A binder for this site on a DUF2255 family protein from Limosilactobacillus faces a problem of mixed chemistry. Leucine, proline, methionine and tryptophan lie beside charged side chains and polar backbone groups, and covering the former risks cutting the latter off from water.

The target sequence was: MRWAKKEIEQINTTQVIHNKPLNNDNTFFEERPIWVVAFTNRLFVRAELGIETKWYKKCIANGGVIDVLGQSYHVIYVPVTNPQTIKCVTQKYLDKYHWQLPIKLMISRNVENSTLELIKK

The starting design, a 69-residue helical minibinder, was: MTLDEVIKKILRYLYRLQILFGSPEAQRQRKELQKRFVELEAEGTPEAEKEIRKVSKELKELADYFENQ

Here is the predicted structure of the unmutated complex.
């Protein structure tokens, strides 16, 4: 399903979303806040340890739930491989988080390779 | 462990701490360690490198403490 414009506006107003990847048995692996960016009404996240991040692997395998401002969304996580899309997502990370020191990590090559698109189920 | 690897760990701990923080004391401790890291990185001496490794350990301890609350 496509993200509604109102949903994108809400997500753009918050610093984090709460990410709840699923285990194979449909229990939650964890609940953690993570950074989130939007580009052309599409949503993207990155994993701070790159593709070796445990929650990254769970997300790809099983999908998950994200919590945003009291709303919950069932999502699938699709790896982004298009280099131009990755560059645009990097620019959105810089636009949103540039004054925070961890931005240096989140725009690094290894973390860029962990870019996931969130698609509503 | 190389200095570059230590710095990546520092940035990961700062990332987690910035988004996990609930208390003013946690924010103050994170900000103090971050400021010290930035100053040491700019200094660039062998003595500063040794202190950066200590900052990494302090950040790890801080992140672990708050994750267990």
């Amino acid at each position: 399903m496509r993200w509604a414009k109102k949903e994108i506006e809400q997500i753009n107003t918050t610093q984090v979303i709460h990410n709840k990847p699923l285990n194979n048995d449909n229990t939650f692996f964890e609940e953690r806040p993570i950074w989130v960016v939007a580009f052309t009404n599409r949503l993207f996240v990155r994993a701070e340890l790159g593709i070796e991040t445990k929650w990254y692997k769970k997300c790809i395998a099983n999908g998950g739930v994200i919590d945003v401002l009291g709303q919950s969304y069932h999502v699938i996580y699709v790896p982004v491989t298009n280099p131009q899309t990755i560059k645009c997502v990097t620019q959105k990370y810089l636009d949103k988080y540039h004054w925070q020191l961890p931005i240096k990590l989140m725009i690094s090559r290894n973390v860029e390779n962990s870019t996931l698109e969130l698609i509503k189920k | 462990m190389t200095l570059d690897e230590v710095i990546k760990k520092i940035l990961r701990y700062l990332y987690r701490l910035q988004i996990l923080f609930g208390s003013p004391e946690a924010q103050r401790q994170r900000k103090e360690l971050q400021k010290r890291f930035v100053e040491l990185e700019a200094e660039g001496t062998p003595e500063a490198e040794k202190e950066i490794r200590k900052v990494s350990k302090e950040l790890k301890e801080l992140a672990d403490y708050f994750e267990n609350q």

All structures and effects described here came from a predictive model rather than from experiment, and real binding may differ. Each mutant was compared with the working design, the best obtained up to that point, and mutated positions always belong to the binder.

The first mutant was Tyr15→Trp, in the binder's first helix. The tyrosine hydrogen-bonded to the backbone of target Trp35 and lay against that residue, Glu48, Pro102 and Met106. The predicted effect was negative. Tryptophan kept these neighbours and added target Ile34, while binder Arg12 reached target Glu48, but the hydrogen bond disappeared, and the extra surface apparently did not compensate.

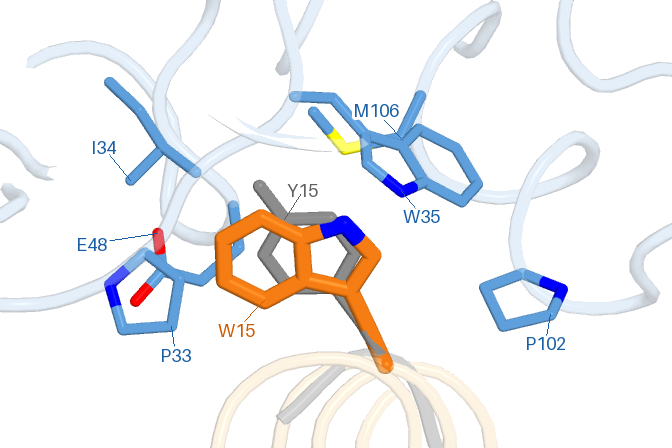
Tyr15→Trp near target Trp35, Glu48, Pro102 and Met106, with the old side chain in gray, the new one in orange and target residues in blue. The close-ups each come from a single predicted structure, whose polar contacts are dashed; some don't hold up in repeat predictions, and the text doesn't count them.

Leu11→Lys altered a first-helix residue that rested on the target's helical Leu101 and Leu105. This mutant ranked far lower. The model could not place it reliably, plausibly because a charged group is costly to bury against two leucines.

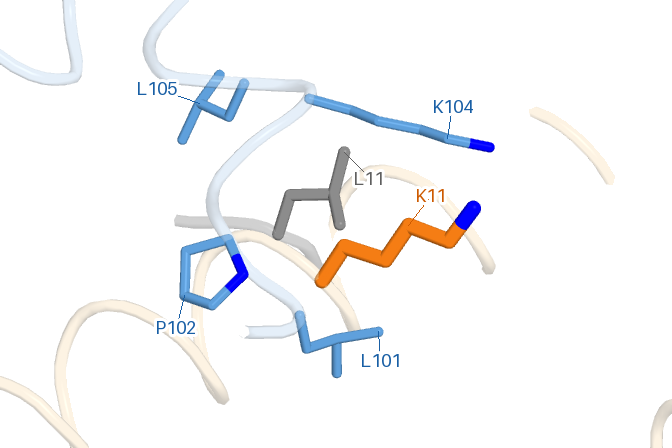
Leu11→Lys beside target Leu101 and Leu105.

Leu14→Gln replaced a residue that only grazed target Leu101 and Pro102. The effect was negative. Glutamine made the same marginal contacts, but the salt bridge from binder Glu67 to target Arg32 was lost. The leucine may have helped hold the binder's helices in position.

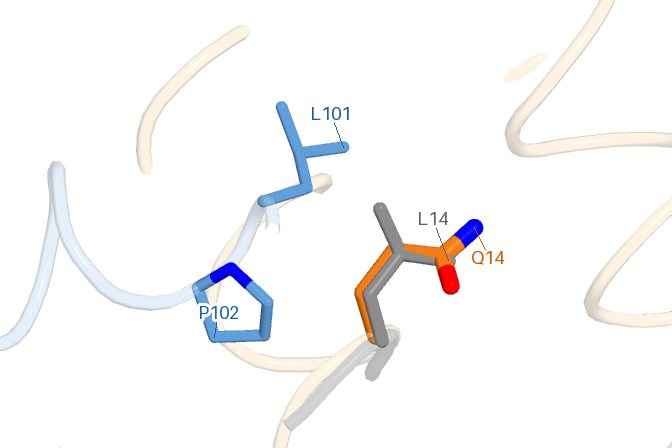
Leu14→Gln near target Leu101 and Pro102.

Leu11→Asn returned to the side chain covering target Leu101 and Leu105. The predicted effect was strongly negative. No dependable binding geometry emerged, suggesting that a short polar amide suited this nonpolar patch poorly even without a charge.

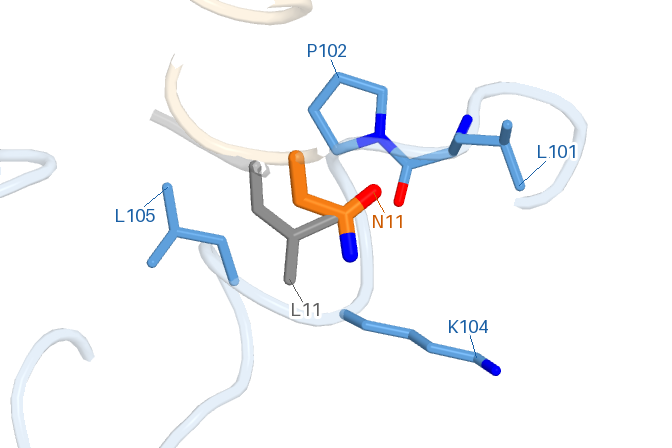
Leu11→Asn opposite target Leu101 and Leu105.

Further along the first helix, Ile19→Thr changed a residue in contact with target Val16, Pro33 and Trp35. The mutant ranked far higher and became the working design. Threonine retained Val16 and Pro33, lost Trp35 and made no new hydrogen bond to the target. The contacts did not explain the gain, although a smaller, more polar side chain may have let the helix settle more easily.

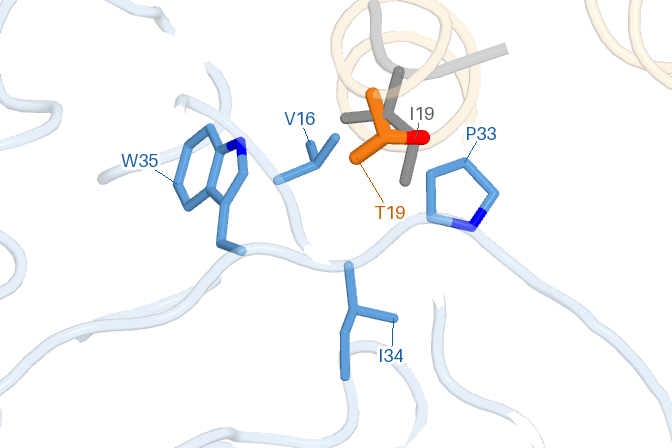
Ile19→Thr among target Val16, Pro33 and Trp35.

Glu51→Gln lay in the third helix, at a position without persistent target contact. The predicted effect was neutral, and the mutation was not retained. Glutamine also stayed clear of the target, so the charge probably mattered little.

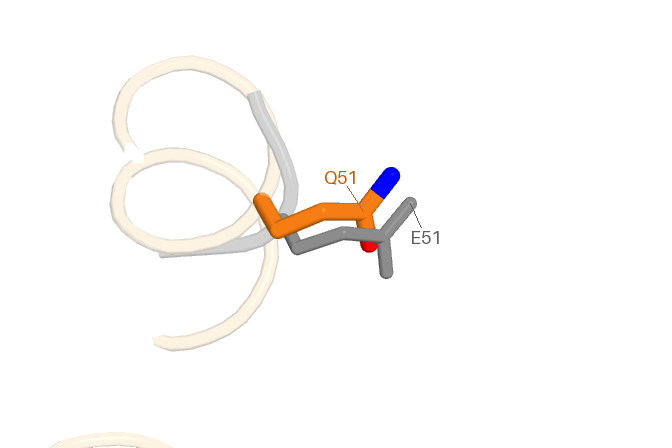
Glu51→Gln, with no target residue near enough to be drawn.

Thr19→Tyr exchanged the newly adopted threonine, seated on target Val16 and Pro33, for an aromatic residue. The ranking fell steeply. Tyrosine added contacts with target Gln15 and Trp35 and hydrogen bonds to Trp35 and Gln100, yet binder Gln18 lost its contact with target Pro102. The ring may have disturbed the seating of the helix, outweighing its additional interactions.

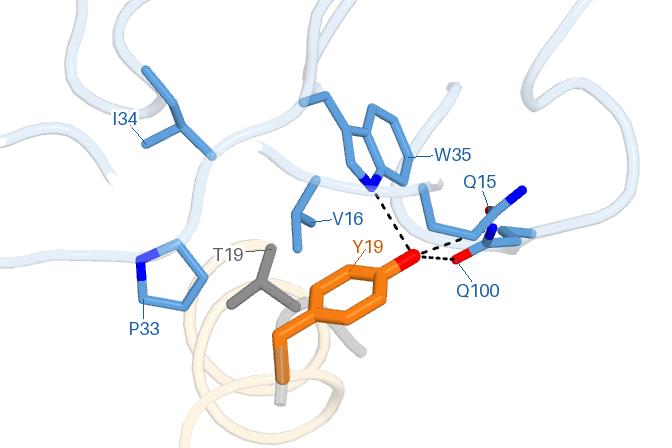
Thr19→Tyr near target Gln15, Val16, Pro33, Trp35 and Gln100.

The next mutant combined Gln18→Arg/Phe21→Tyr/Phe37→Ser/Glu67→Asp. Gln18 had hydrogen-bonded to target Gln100 and touched Pro102, while Phe21 in the loop met target Gln15, Phe37 in the second helix met Leu101, and Glu67 paired with Arg32. It ranked much lower. Its position on the target was uncertain, and although losing the Phe37 ring might have contributed, no single mutation could be blamed.

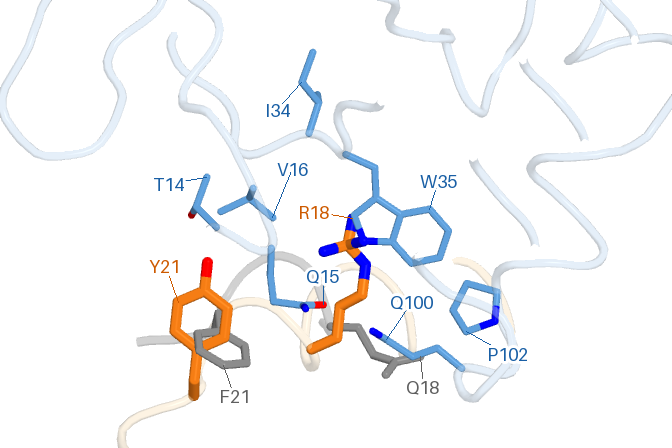
Gln18→Arg/Phe21→Tyr near target Gln15, Val16, Gln100 and Pro102.

Leu11→Tyr put a ring where leucine had met target Leu101 and Leu105. The predicted effect was negative. Tyrosine kept both contacts and reached target Lys104. Its ring presumably preserved some of the nonpolar packing that lysine and asparagine could not, while fitting less well than leucine.

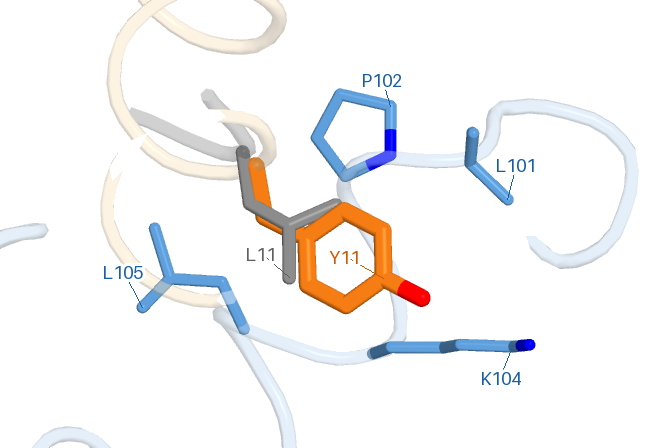
Leu11→Tyr against target Leu101, Lys104 and Leu105.

Glu67→Gln removed the third-helix charge that paired with target Arg32. This mutant ranked lower. Glutamine merely brushed target Glu30 and Arg32, consistent with the salt bridge having contributed in this design.

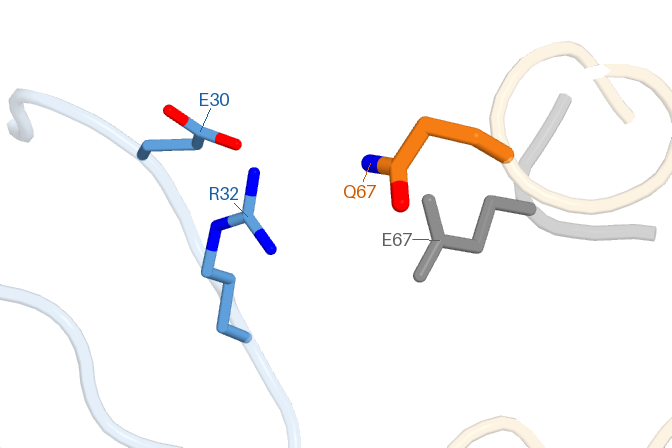
Glu67→Gln near target Glu30 and Arg32.

Leu11→Asn was then examined alongside Thr19, again replacing the contact with target Leu101 and Leu105. A large negative effect followed. As before, no reliable complex was obtained, so Thr19 apparently could not offset a polar residue here.

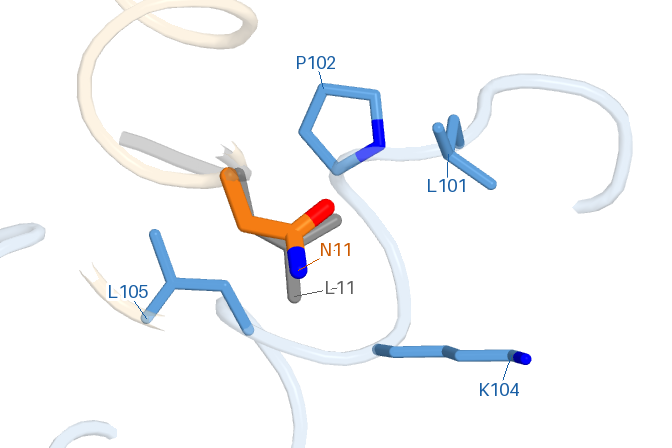
Leu11→Asn facing target Leu101, Pro102 and Leu105.

In Leu11→Phe/Gln18→Trp/Leu20→Met/Phe37→Leu, the original residues had touched, respectively, the target's leucine pair, Gln100 and Pro102, the edge of Pro33, and Leu101. The mutant ranked far below the working design. Its placement was unresolved. Two new aromatic rings may have crowded the interface, but their effects could not be separated from the others.

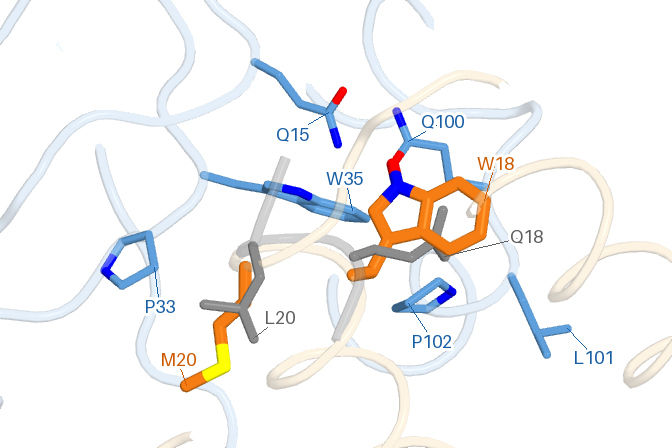
Gln18→Trp/Leu20→Met near target Pro33, Gln100 and Pro102.

Leu11→His/Arg12→Lys/Phe21→Arg/Gln34→Asp also changed several contacts. Leu11 and second-helix Gln34 both met target Leu101, Leu11 and Arg12 shared Leu105, Arg12 reached Leu49, and Phe21 lay against Gln15. The predicted effect was sharply negative. The model found no convincing arrangement, possibly because more polar groups now faced the leucines, though the individual contributions remained unknown.

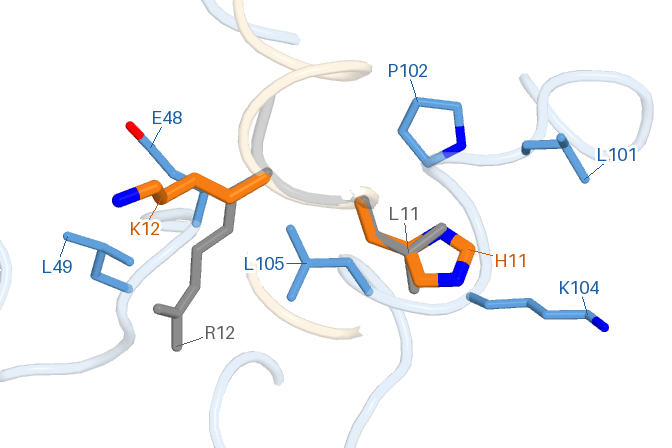
Leu11→His/Arg12→Lys near target Leu49, Leu101 and Leu105.

Leu11→Tyr/Tyr15→Val/Thr19→Trp/Val38→Met replaced three first-helix residues, which covered the target's leucine pair, hydrogen-bonded to Trp35 and touched Val16 and Pro33, together with a valine skimming Leu101. This combination ranked much lower. No trustworthy geometry resulted. Leu11→Tyr had already been unfavorable alone, and the missing hydroxyl at 15 and the bulk at 19 may have added to the cost.

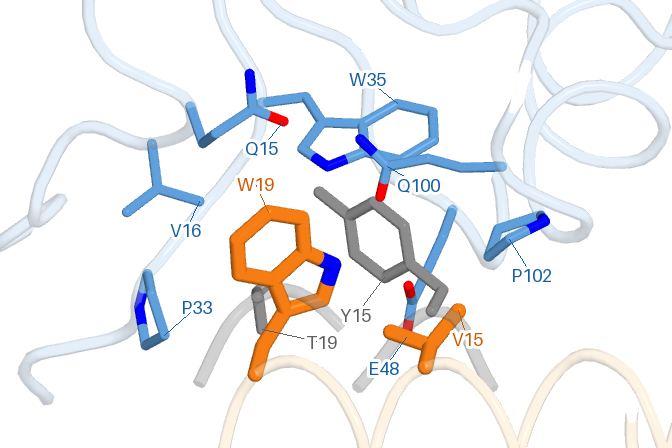
Tyr15→Val/Thr19→Trp near target Val16, Pro33, Trp35 and Glu48.

Arg12→Val shortened a first-helix side chain that lay across target Leu49 and Leu105. The predicted effect was positive, and the mutation joined Thr19 in the working design. Valine kept both contacts, probably supplying the nonpolar surface these leucines needed without a flexible, charged arm.

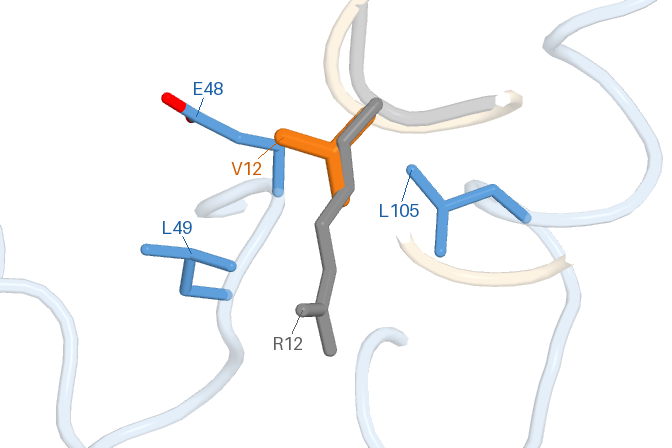
Arg12→Val beside target Leu49 and Leu105.

Tyr15→Phe deleted just the hydroxyl from the residue hydrogen-bonded to the backbone of target Trp35. The mutant ranked far lower. The ring still touched target Trp35, Glu48, Pro102 and Met106, but the hydrogen bond was gone, as was the Glu67 salt bridge. Together with the tryptophan result, this pointed to the hydroxyl as an anchor that satisfied a backbone group covered by the binder.

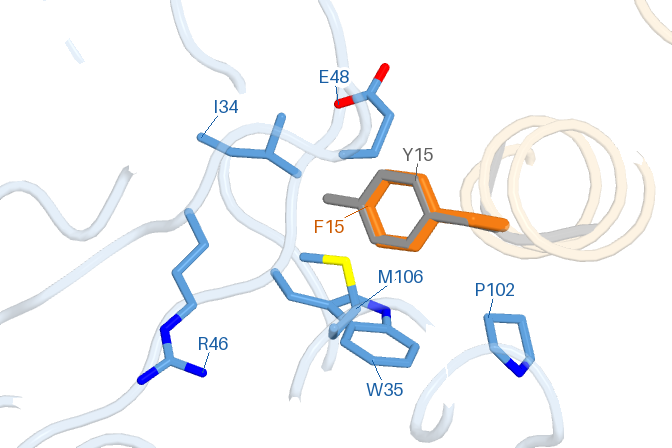
Tyr15→Phe among target Trp35, Glu48, Pro102 and Met106.

Lys8→Arg/Gln18→Ile/Leu20→Lys/Gly22→Pro spanned the first helix and the following loop. Lys8 and Leu20 had lightly touched target Leu105 and Pro33 respectively, Gln18 had contacted Pro102 and hydrogen-bonded to Gln100, and Gly22 had no lasting contact. The mutant ranked higher, and all four mutations were kept. Ile18 lay against target Gln100 and Pro102 without the hydrogen bond, Lys20 settled onto Pro33, and Thr19 gained Trp35, while Arg8 remained marginal and Pro22 stayed off the target. Binder Phe21 left target Gln15 and Val16, and the Glu67 salt bridge was lost. Better nonpolar packing or a stiffer loop may have helped, but no mutation could be credited individually.

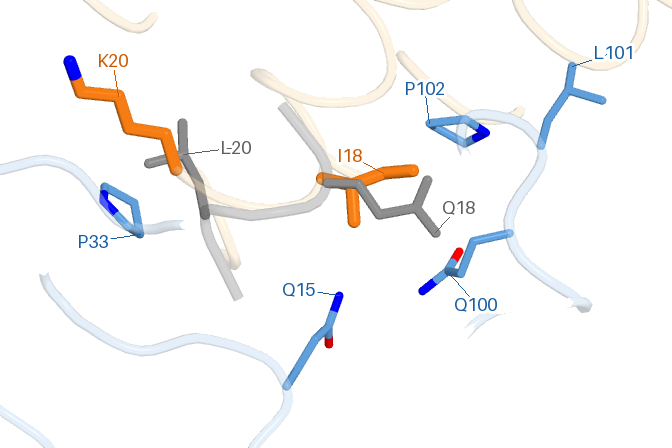
Gln18→Ile/Leu20→Lys near target Pro33, Gln100 and Pro102.

This mutant was the best overall, ranking far above the start with a confidently predicted interface. It carried Lys8→Arg/Arg12→Val/Gln18→Ile/Ile19→Thr/Leu20→Lys/Gly22→Pro.

Its sequence was: MTLDEVIRKILVYLYRLITKFPSPEAQRQRKELQKRFVELEAEGTPEAEKEIRKVSKELKELADYFENQ

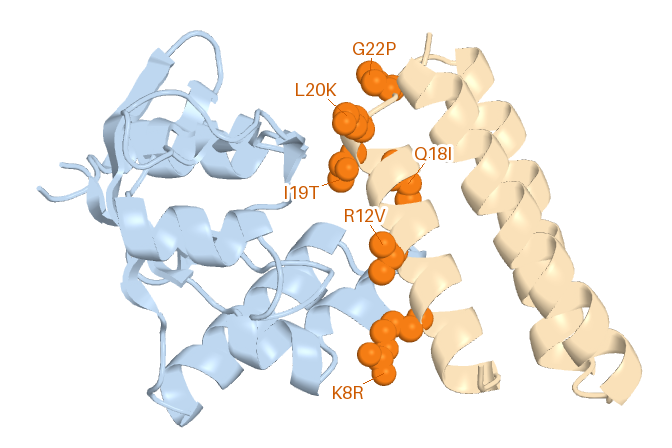
The final complex, with the target in pale blue, the binder in pale orange and side chains differing from the start as orange spheres.

Taken together, the predictions favored an interface carried by the binder's first helix. They preferred leucine at 11 against target Leu101 and Leu105, a compact nonpolar valine at 12 against Leu49 and Leu105, and tyrosine at 15, hydrogen-bonded to the Trp35 backbone. At 19 they favored the small threonine beside target Val16 and Pro33, and at 14 leucine over glutamine. Ile18 and Lys20 were supported only as part of a group. Binder Gln34 and Phe37 also covered target Leu101, and binder Arg16 paired with target Glu48 despite lying near the like-charged Arg32, but none of the three was varied alone. The Glu67 salt bridge appeared useful but not indispensable. The predictions argued against polar or aromatic replacements at 11, losing the tyrosine hydroxyl at 15 and placing a bulky ring at 19, even where a larger residue made more contacts.